A binder at this site has a mixed surface to match: an exposed aromatic ring, several charged side chains, and a short loop whose backbone offers hydrogen bonds. The target is a helix-turn-helix protein from Methylobacterium, possibly one domain of a longer chain. An 87-residue minibinder meets it with its third and fourth helices.

Target sequence: MGGRIVSDADRRIAERVKAARLSAGVSQTQLATALGISFQQIQKYEAGANRWSGGMLQGAALRIGVPVAGFFDDASEAA

Starting binder: SDEEWVEKQIDELVEKLVPDEAEEYLRFMKKHGLYEEVVDYFVEIVKESAGKKSEKEIKEELEKIMKDVLQDAKIEMKQERERKEKQ

The predicted pose of the binder on its target:
Amino acid sequence: MGGRIVSDADRRIAERVKAARLSAGVSQTQLATALGISFQQIQKYEAGANRWSGGMLQGAALRIGVPVAGFFDDASEAA
Amino acid sequence: SDEEWVEKQIDELVEKLVPDEAEEYLRFMKKHGLYEEVVDYFVEIVKESAGKKSEKEIKEELEKIMKDVLQDAKIEMKQERERKEKQ
Repeated sequence: MGGRIVSDADRRIAERVKAARLSAGVSQTQLATALGISFQQIQKYEAGANRWSGGMLQGAALRIGVPVAGFFDDASEAA
Repeated sequence: SDEEWVEKQIDELVEKLVPDEAEEYLRFMKKHGLYEEVVDYFVEIVKESAGKKSEKEIKEELEKIMKDVLQDAKIEMKQERERKEKQ
């Protein structure tokens, strides 16, 4: 288990989750409940202080009602 | 105490950020347990920041978080009003 560093890509994922949640009218409390995490944890995940894991992103996508692929950079944007 | 200082910051931030609606937001946050959760989180930040950050830096961090909290409270308050109007 090496050390963990929140990359620029991880921070962009966090920003996209937050944007999708807000667009869907889902509160942080509602998302935290669905994911089984605390209020403090959801704040840290959305601020980019904690890295979203794939499993967490899947849970977030399901609760928000969006495809998980939307949390990642579009390949055309990377060009 | 840290809790008393934090509660003062929360109340002042709500008055600052949503001045015409501060009482409504605070009442909603307390009714739904959100106020206590924010208090607990802000106390954690204050304790983790002691001796590492200035009071100004801490207050700026708390304000950023409070903006998110109030946006979430707005979402939930709207949902609650819509449920009541349909009943």

All structures and outcomes here are computed rather than measured, so real binding may differ. Each mutant is made from the incumbent, the best binder so far, and compared with it.

## Mutant 1

Q: Binder Asp72, in helix 4, forms a salt bridge with target Arg21, rests against Ser27 and Gln28, and hydrogen-bonds to the Gln28 backbone. What does D72S do?

A: It is predicted to strengthen binding greatly, and this mutant becomes the incumbent. Ser72 keeps the backbone hydrogen bond and the packing with target Gln28, but gives up Arg21 and Ser27. A small, neutral side chain may fit here without the cost of stripping water from a carboxylate.

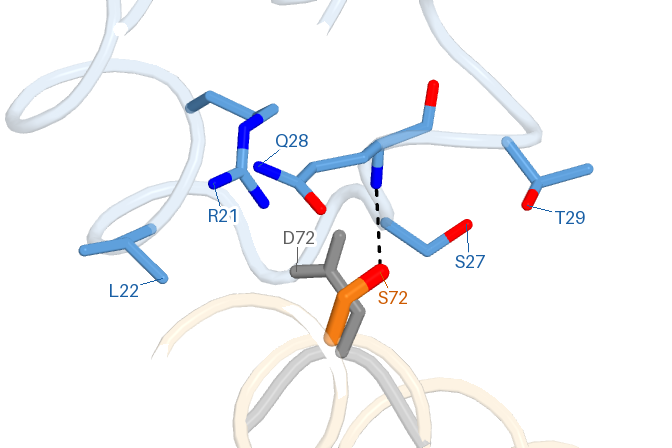
D72S near target Arg21, Ser27 and Gln28, with the old side chain gray, the new one orange and target residues blue. Here and below, any dashes link polar atoms that lie close in one sampled model; the text counts only contacts that most of the models share.

## Mutant 2

Q: Binder Glu37 touches target Phe39, binder Tyr41 lies across target Phe39, Gln40, Gln43 and Lys44, and binder Gln79 hydrogen-bonds to target Gln30 and the Gly25 backbone. How do E37R, Y41I and Q79S fare together?

A: Predicted binding weakens sharply, and no reliable bound arrangement emerges. Losing the broad ring or the glutamine's reach could be responsible, but the effects cannot be separated.

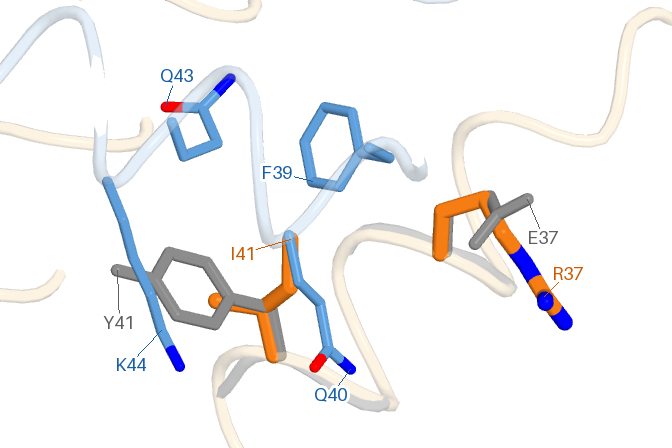
Y41I and E37R, overlaid on the incumbent's pose, with target Phe39, Gln40, Gln43 and Lys44.

## Mutant 3

Q: Y41H, V69M and Q79L alter the same tyrosine and glutamine, plus binder Val69, which sits against target Phe39. What follows?

A: The set is predicted to weaken binding severely. The binder's placement becomes uncertain. Histidine offers a smaller ring, methionine needs more room and leucine has no side-chain hydrogen bonds, any of which might matter.

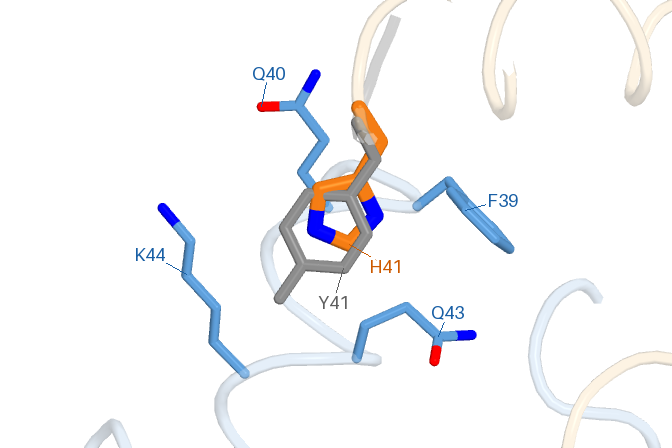
Y41H, superimposed on the incumbent's pose, beside target Phe39, Gln40, Gln43 and Lys44.

## Mutant 4

Q: Binder Asp68 forms a salt bridge with target Lys18, while binder Glu36 and Ala73 have no consistent target contact. What comes of E36Q, D68S and A73V?

A: Together they are predicted to strengthen binding, and all three join Ser72 in the incumbent. Ser68 hydrogen-bonds to target Lys18 and Gln28, while the other two still lack steady partners. The serine's bridging is a plausible cause, although changes in overall charge or the binder's own packing could contribute.

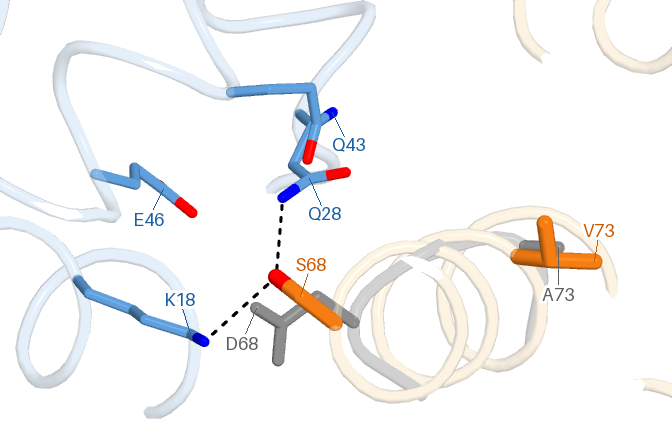
D68S and A73V with target Lys18, Gln28, Gln43 and Glu46.

## Mutant 5

Q: Binder Glu37, in helix 3, leans on target Phe39. What happens with E37W alone?

A: A large weakening of binding is predicted. No dependable complex is found, so the new contacts are unknown. Aromatic rings often pair well, but tryptophan may be too bulky where other binder residues already surround target Phe39.

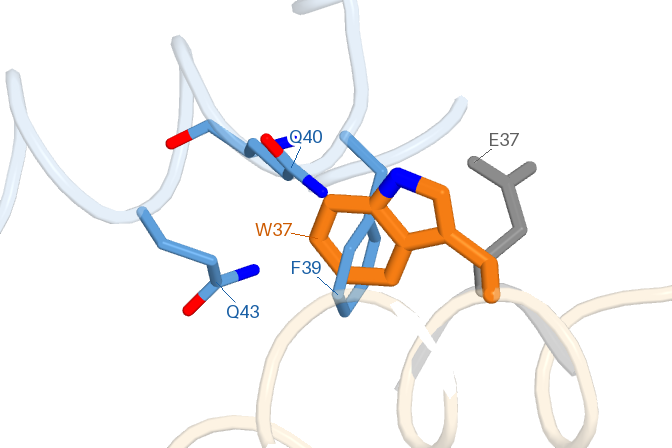
E37W, laid over the incumbent's pose, near target Phe39, Gln40 and Gln43.

## Mutant 6

Q: Binder Glu76, in helix 4, nestles against target Ser27 and hydrogen-bonds to it and to Thr29. How does E76Q compare?

A: This replacement is predicted to weaken binding greatly, leaving the binding geometry unresolved. Glutamine is about the same size, which suggests that the charged carboxylate matters, probably as a strong hydrogen-bond acceptor.

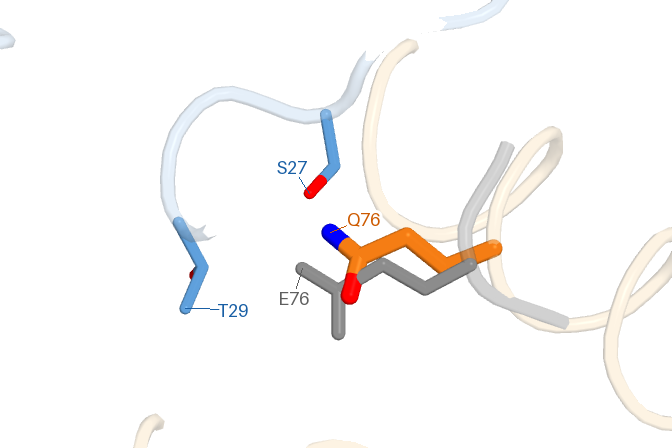
E76Q, placed on the incumbent's pose, with target Ser27 and Thr29.

## Mutant 7

Q: Binder Leu34, in helix 3, also contacts target Phe39. What is the effect of L34H?

A: Predicted binding is essentially unchanged, and the incumbent stays. His34 only grazes target Thr29, so the leucine's contact with Phe39 appears dispensable.

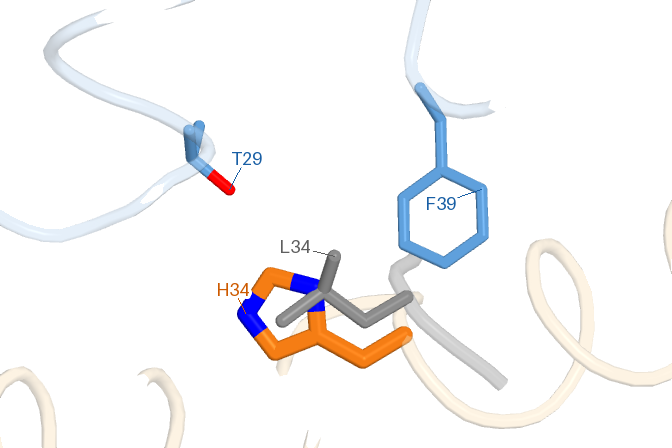
L34H with target Thr29 and Phe39.

## Mutant 8

Q: Binder Ser68 hydrogen-bonds to target Lys18 and Gln28. Where does S68Q lead?

A: Binding is predicted to weaken substantially. Gln68 rests against target Lys18 but makes neither hydrogen bond. Of the aspartate, serine and glutamine tried here, only serine links both partners, perhaps because its short reach suits the gap.

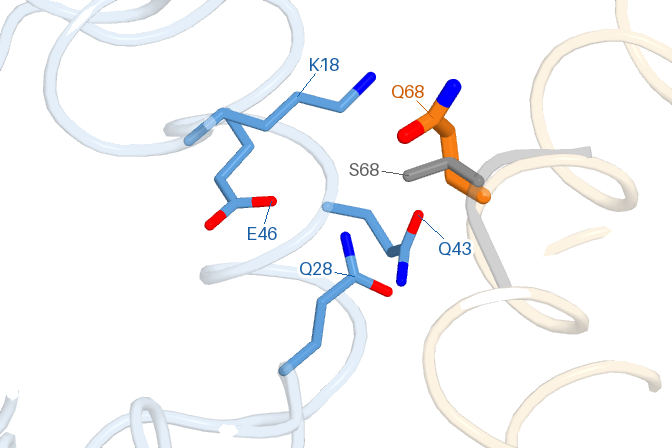
S68Q beside target Lys18, Gln28, Gln43 and Glu46.

## Mutant 9

Q: Binder Val18 lies in a loop with no lasting target contact. What does V18I change?

A: Binding is predicted to hold about level, so valine is retained. Ile18 has no steady target partner either, which probably explains why the extra carbon matters little.

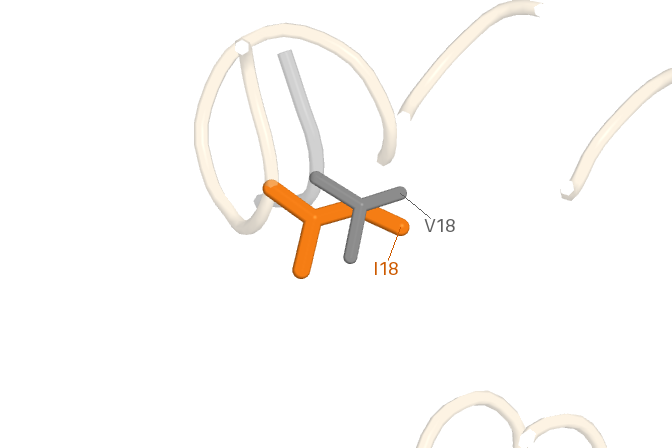
V18I, with no target residue near enough to be drawn.

## Mutant 10

Q: Binder Ile65, in helix 4, lightly brushes target Gln43. How does I65Q fare?

A: The prediction is much weaker binding. Gln65 just reaches target Ala47, and binder Val69 loses its contact with target Phe39. The isoleucine may support hydrophobic packing that positions its neighbours, a role poorly suited to a polar amide.

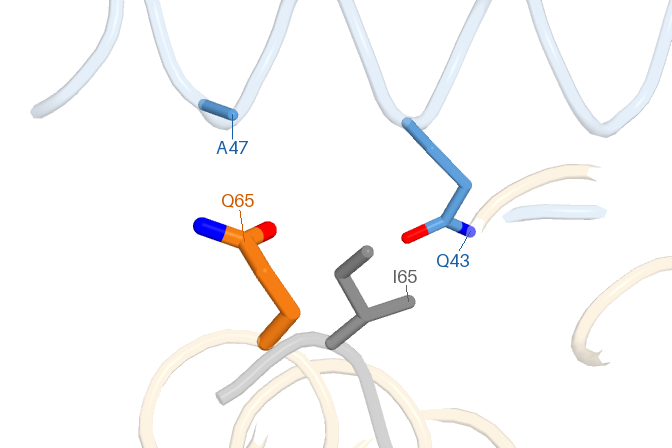
I65Q with target Gln43 and Ala47.

## Mutant 11

Q: Binder Glu37 meets target Phe39, binder Ser72 engages target Gln28, and binder Ile75 covers the target loop from Gly25 to Ser27. What results from E37N, S72N and I75Y?

A: They are predicted to weaken binding drastically, with no trustworthy placement of the binder. Larger side chains at 72 and 75 might crowd the loop, though the replacement at 37 could share the blame.

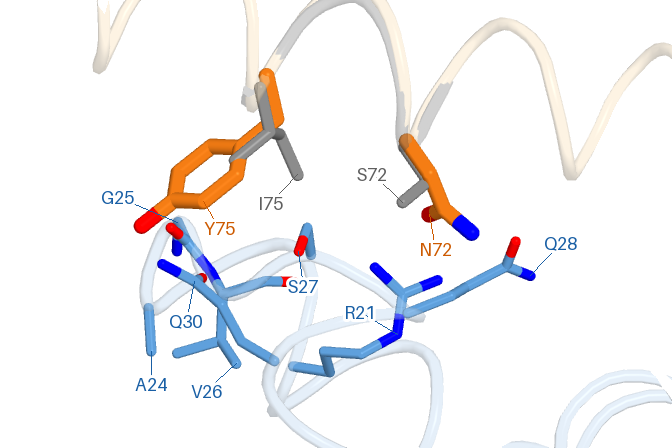
S72N and I75Y, overlaid on the incumbent's pose, near target Arg21 and Ala24 through Gln28.

## Mutant 12

Q: Binder Asp40 skims target Gln40, while binder Ile75 and Gln79 both contact the target loop. What do D40L, I75V and Q79V do?

A: Modelled binding weakens greatly, and the complex is poorly defined. Valine cannot make the glutamine's side-chain hydrogen bonds and may cover the loop less fully than isoleucine, but neither effect is isolated.

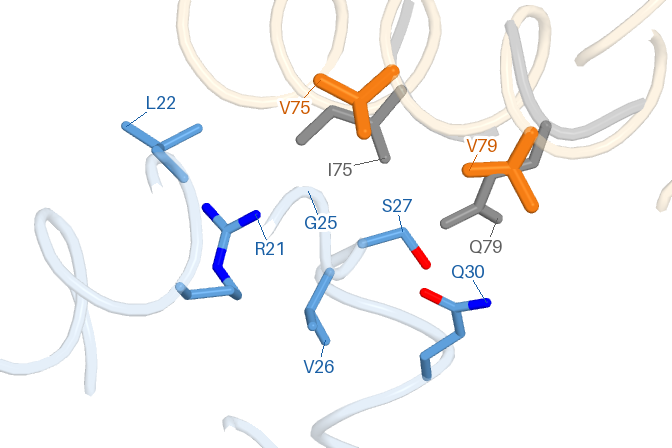
I75V and Q79V, set on the incumbent's pose, near target Gly25, Val26, Ser27 and Gln30.

## Mutant 13

Q: Binder Gln71, in helix 4, lies against target Leu22. What about Q71R?

A: It is predicted to weaken binding. Arg71 still lies against target Leu22, so the contacts do not explain the loss. Repulsion from nearby target Lys18 is one possibility.

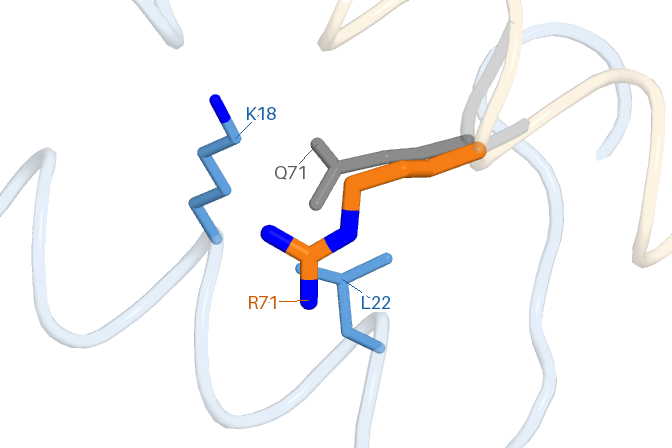
Q71R with target Lys18 and Leu22.

## Mutant 14

Q: Binder Asp40, in helix 3, makes only glancing contact with target Gln40. What follows from D40T?

A: No appreciable change in binding is predicted, and the incumbent stands. The threonine touches target Gln40 just as lightly, suggesting that this edge position does not need a charge.

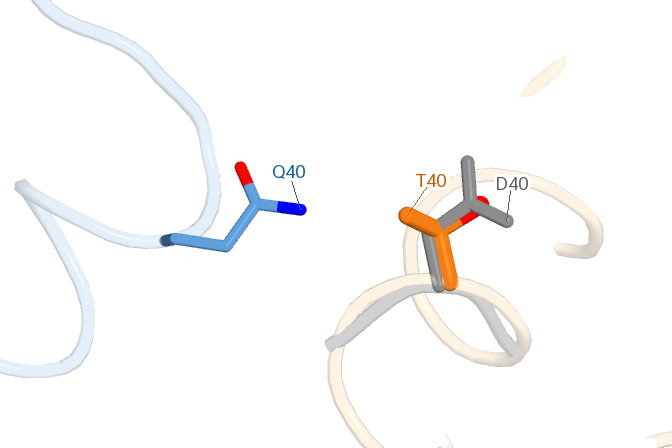
D40T beside target Gln40.

## Mutant 15

Q: D40V, E44V and E76R replace that same aspartate, the salt-bridge partner of target Lys44, and the hydrogen-bond partner of target Ser27 and Thr29. What is their combined effect?

A: Binding is expected to weaken severely, and no convincing bound structure emerges. Losing binder Glu76 could be enough, given E76Q, although the other replacements may add to the damage.

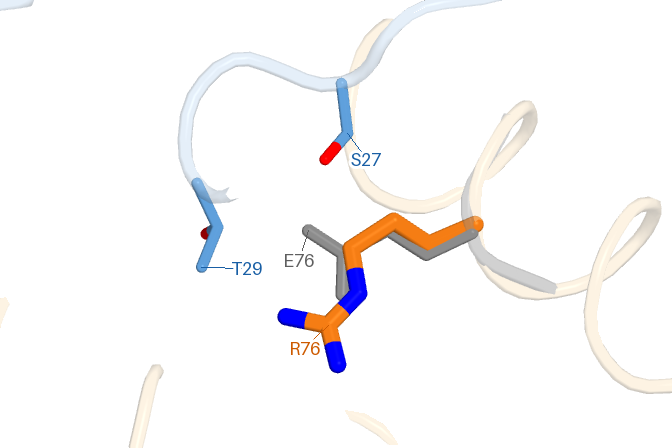
E76R, superimposed on the incumbent's pose, with target Ser27 and Thr29.

## Mutant 16

Q: Binder Ser72 contacts target Gln28, whereas binder Lys8, in helix 1, and Val73 have no regular target partners. How do K8E, S72D and V73A fare?

A: The combination is predicted to weaken binding greatly. Asp72 keeps the target Gln28 contacts, touches Ser27 and hydrogen-bonds to Thr29, but binder Ser68 loses its hydrogen bond to target Lys18. Binder Glu8 and Ala73 gain no steady contacts. The result fits the earlier preference for serine at 72, though it does not isolate it.

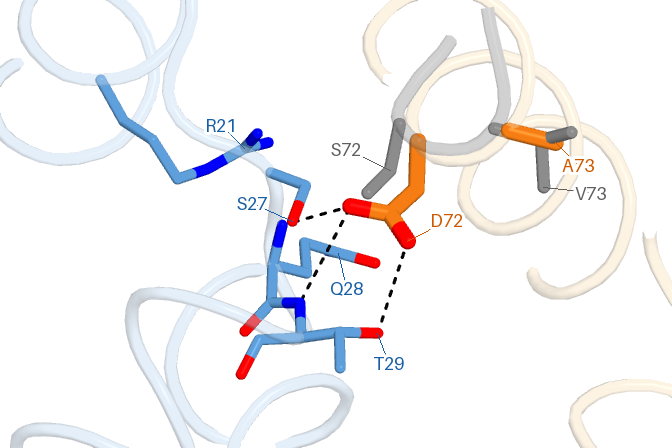
S72D and V73A with target Arg21, Ser27, Gln28 and Thr29.

## What the predictions favor

The best design is mutant 4, carrying E36Q, D68S, S72 in place of aspartate, and A73V. It is predicted to bind far more strongly than the starting binder, with a confidently modelled interface.

Final binder: SDEEWVEKQIDELVEKLVPDEAEEYLRFMKKHGLYQEVVDYFVEIVKESAGKKSEKEIKEELEKIMKSVLQSVKIEMKQERERKEKQ

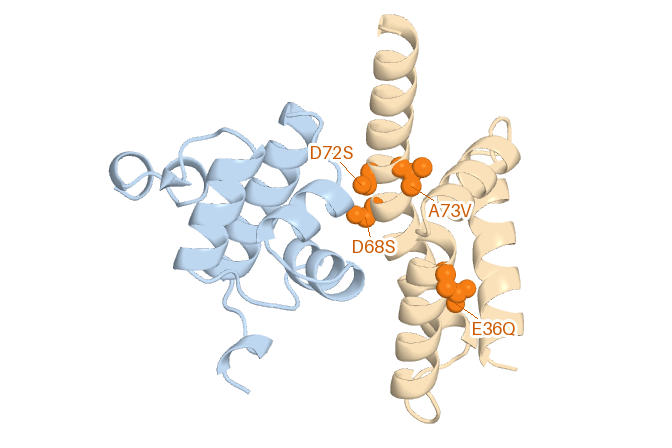
The whole final complex, with the target pale blue, the binder pale orange and side chains that differ from the start as orange spheres.

On binder helix 4, the predictions favor small hydroxyl side chains at 68 and 72, facing target Lys18 and Gln28, and a carboxylate at 76 for target Ser27 and Thr29. Single replacements support each choice, as well as hydrophobic Ile65 over glutamine and neutral Gln71 over arginine. Binder Ile75 supplies aliphatic packing on the target loop and Gln79 adds hydrogen bonds, though both are tested only in combinations.

On helix 3, the favored design gathers Glu37, Val38 and aromatic Tyr41 around target Phe39, helped by Val69 from helix 4, and pairs binder Glu44 with target Lys44. Of these, only Glu37 is tested alone, and Val38 is never varied. Binder positions 34 and 40 tolerate histidine and threonine respectively.

The predictions argue against tryptophan at 37, glutamine at 68, aspartate at 72 and loss of the negative charge at 76. Overall, they favor compact, well-placed hydrogen-bonding groups near the target loop, even at the price of a salt bridge.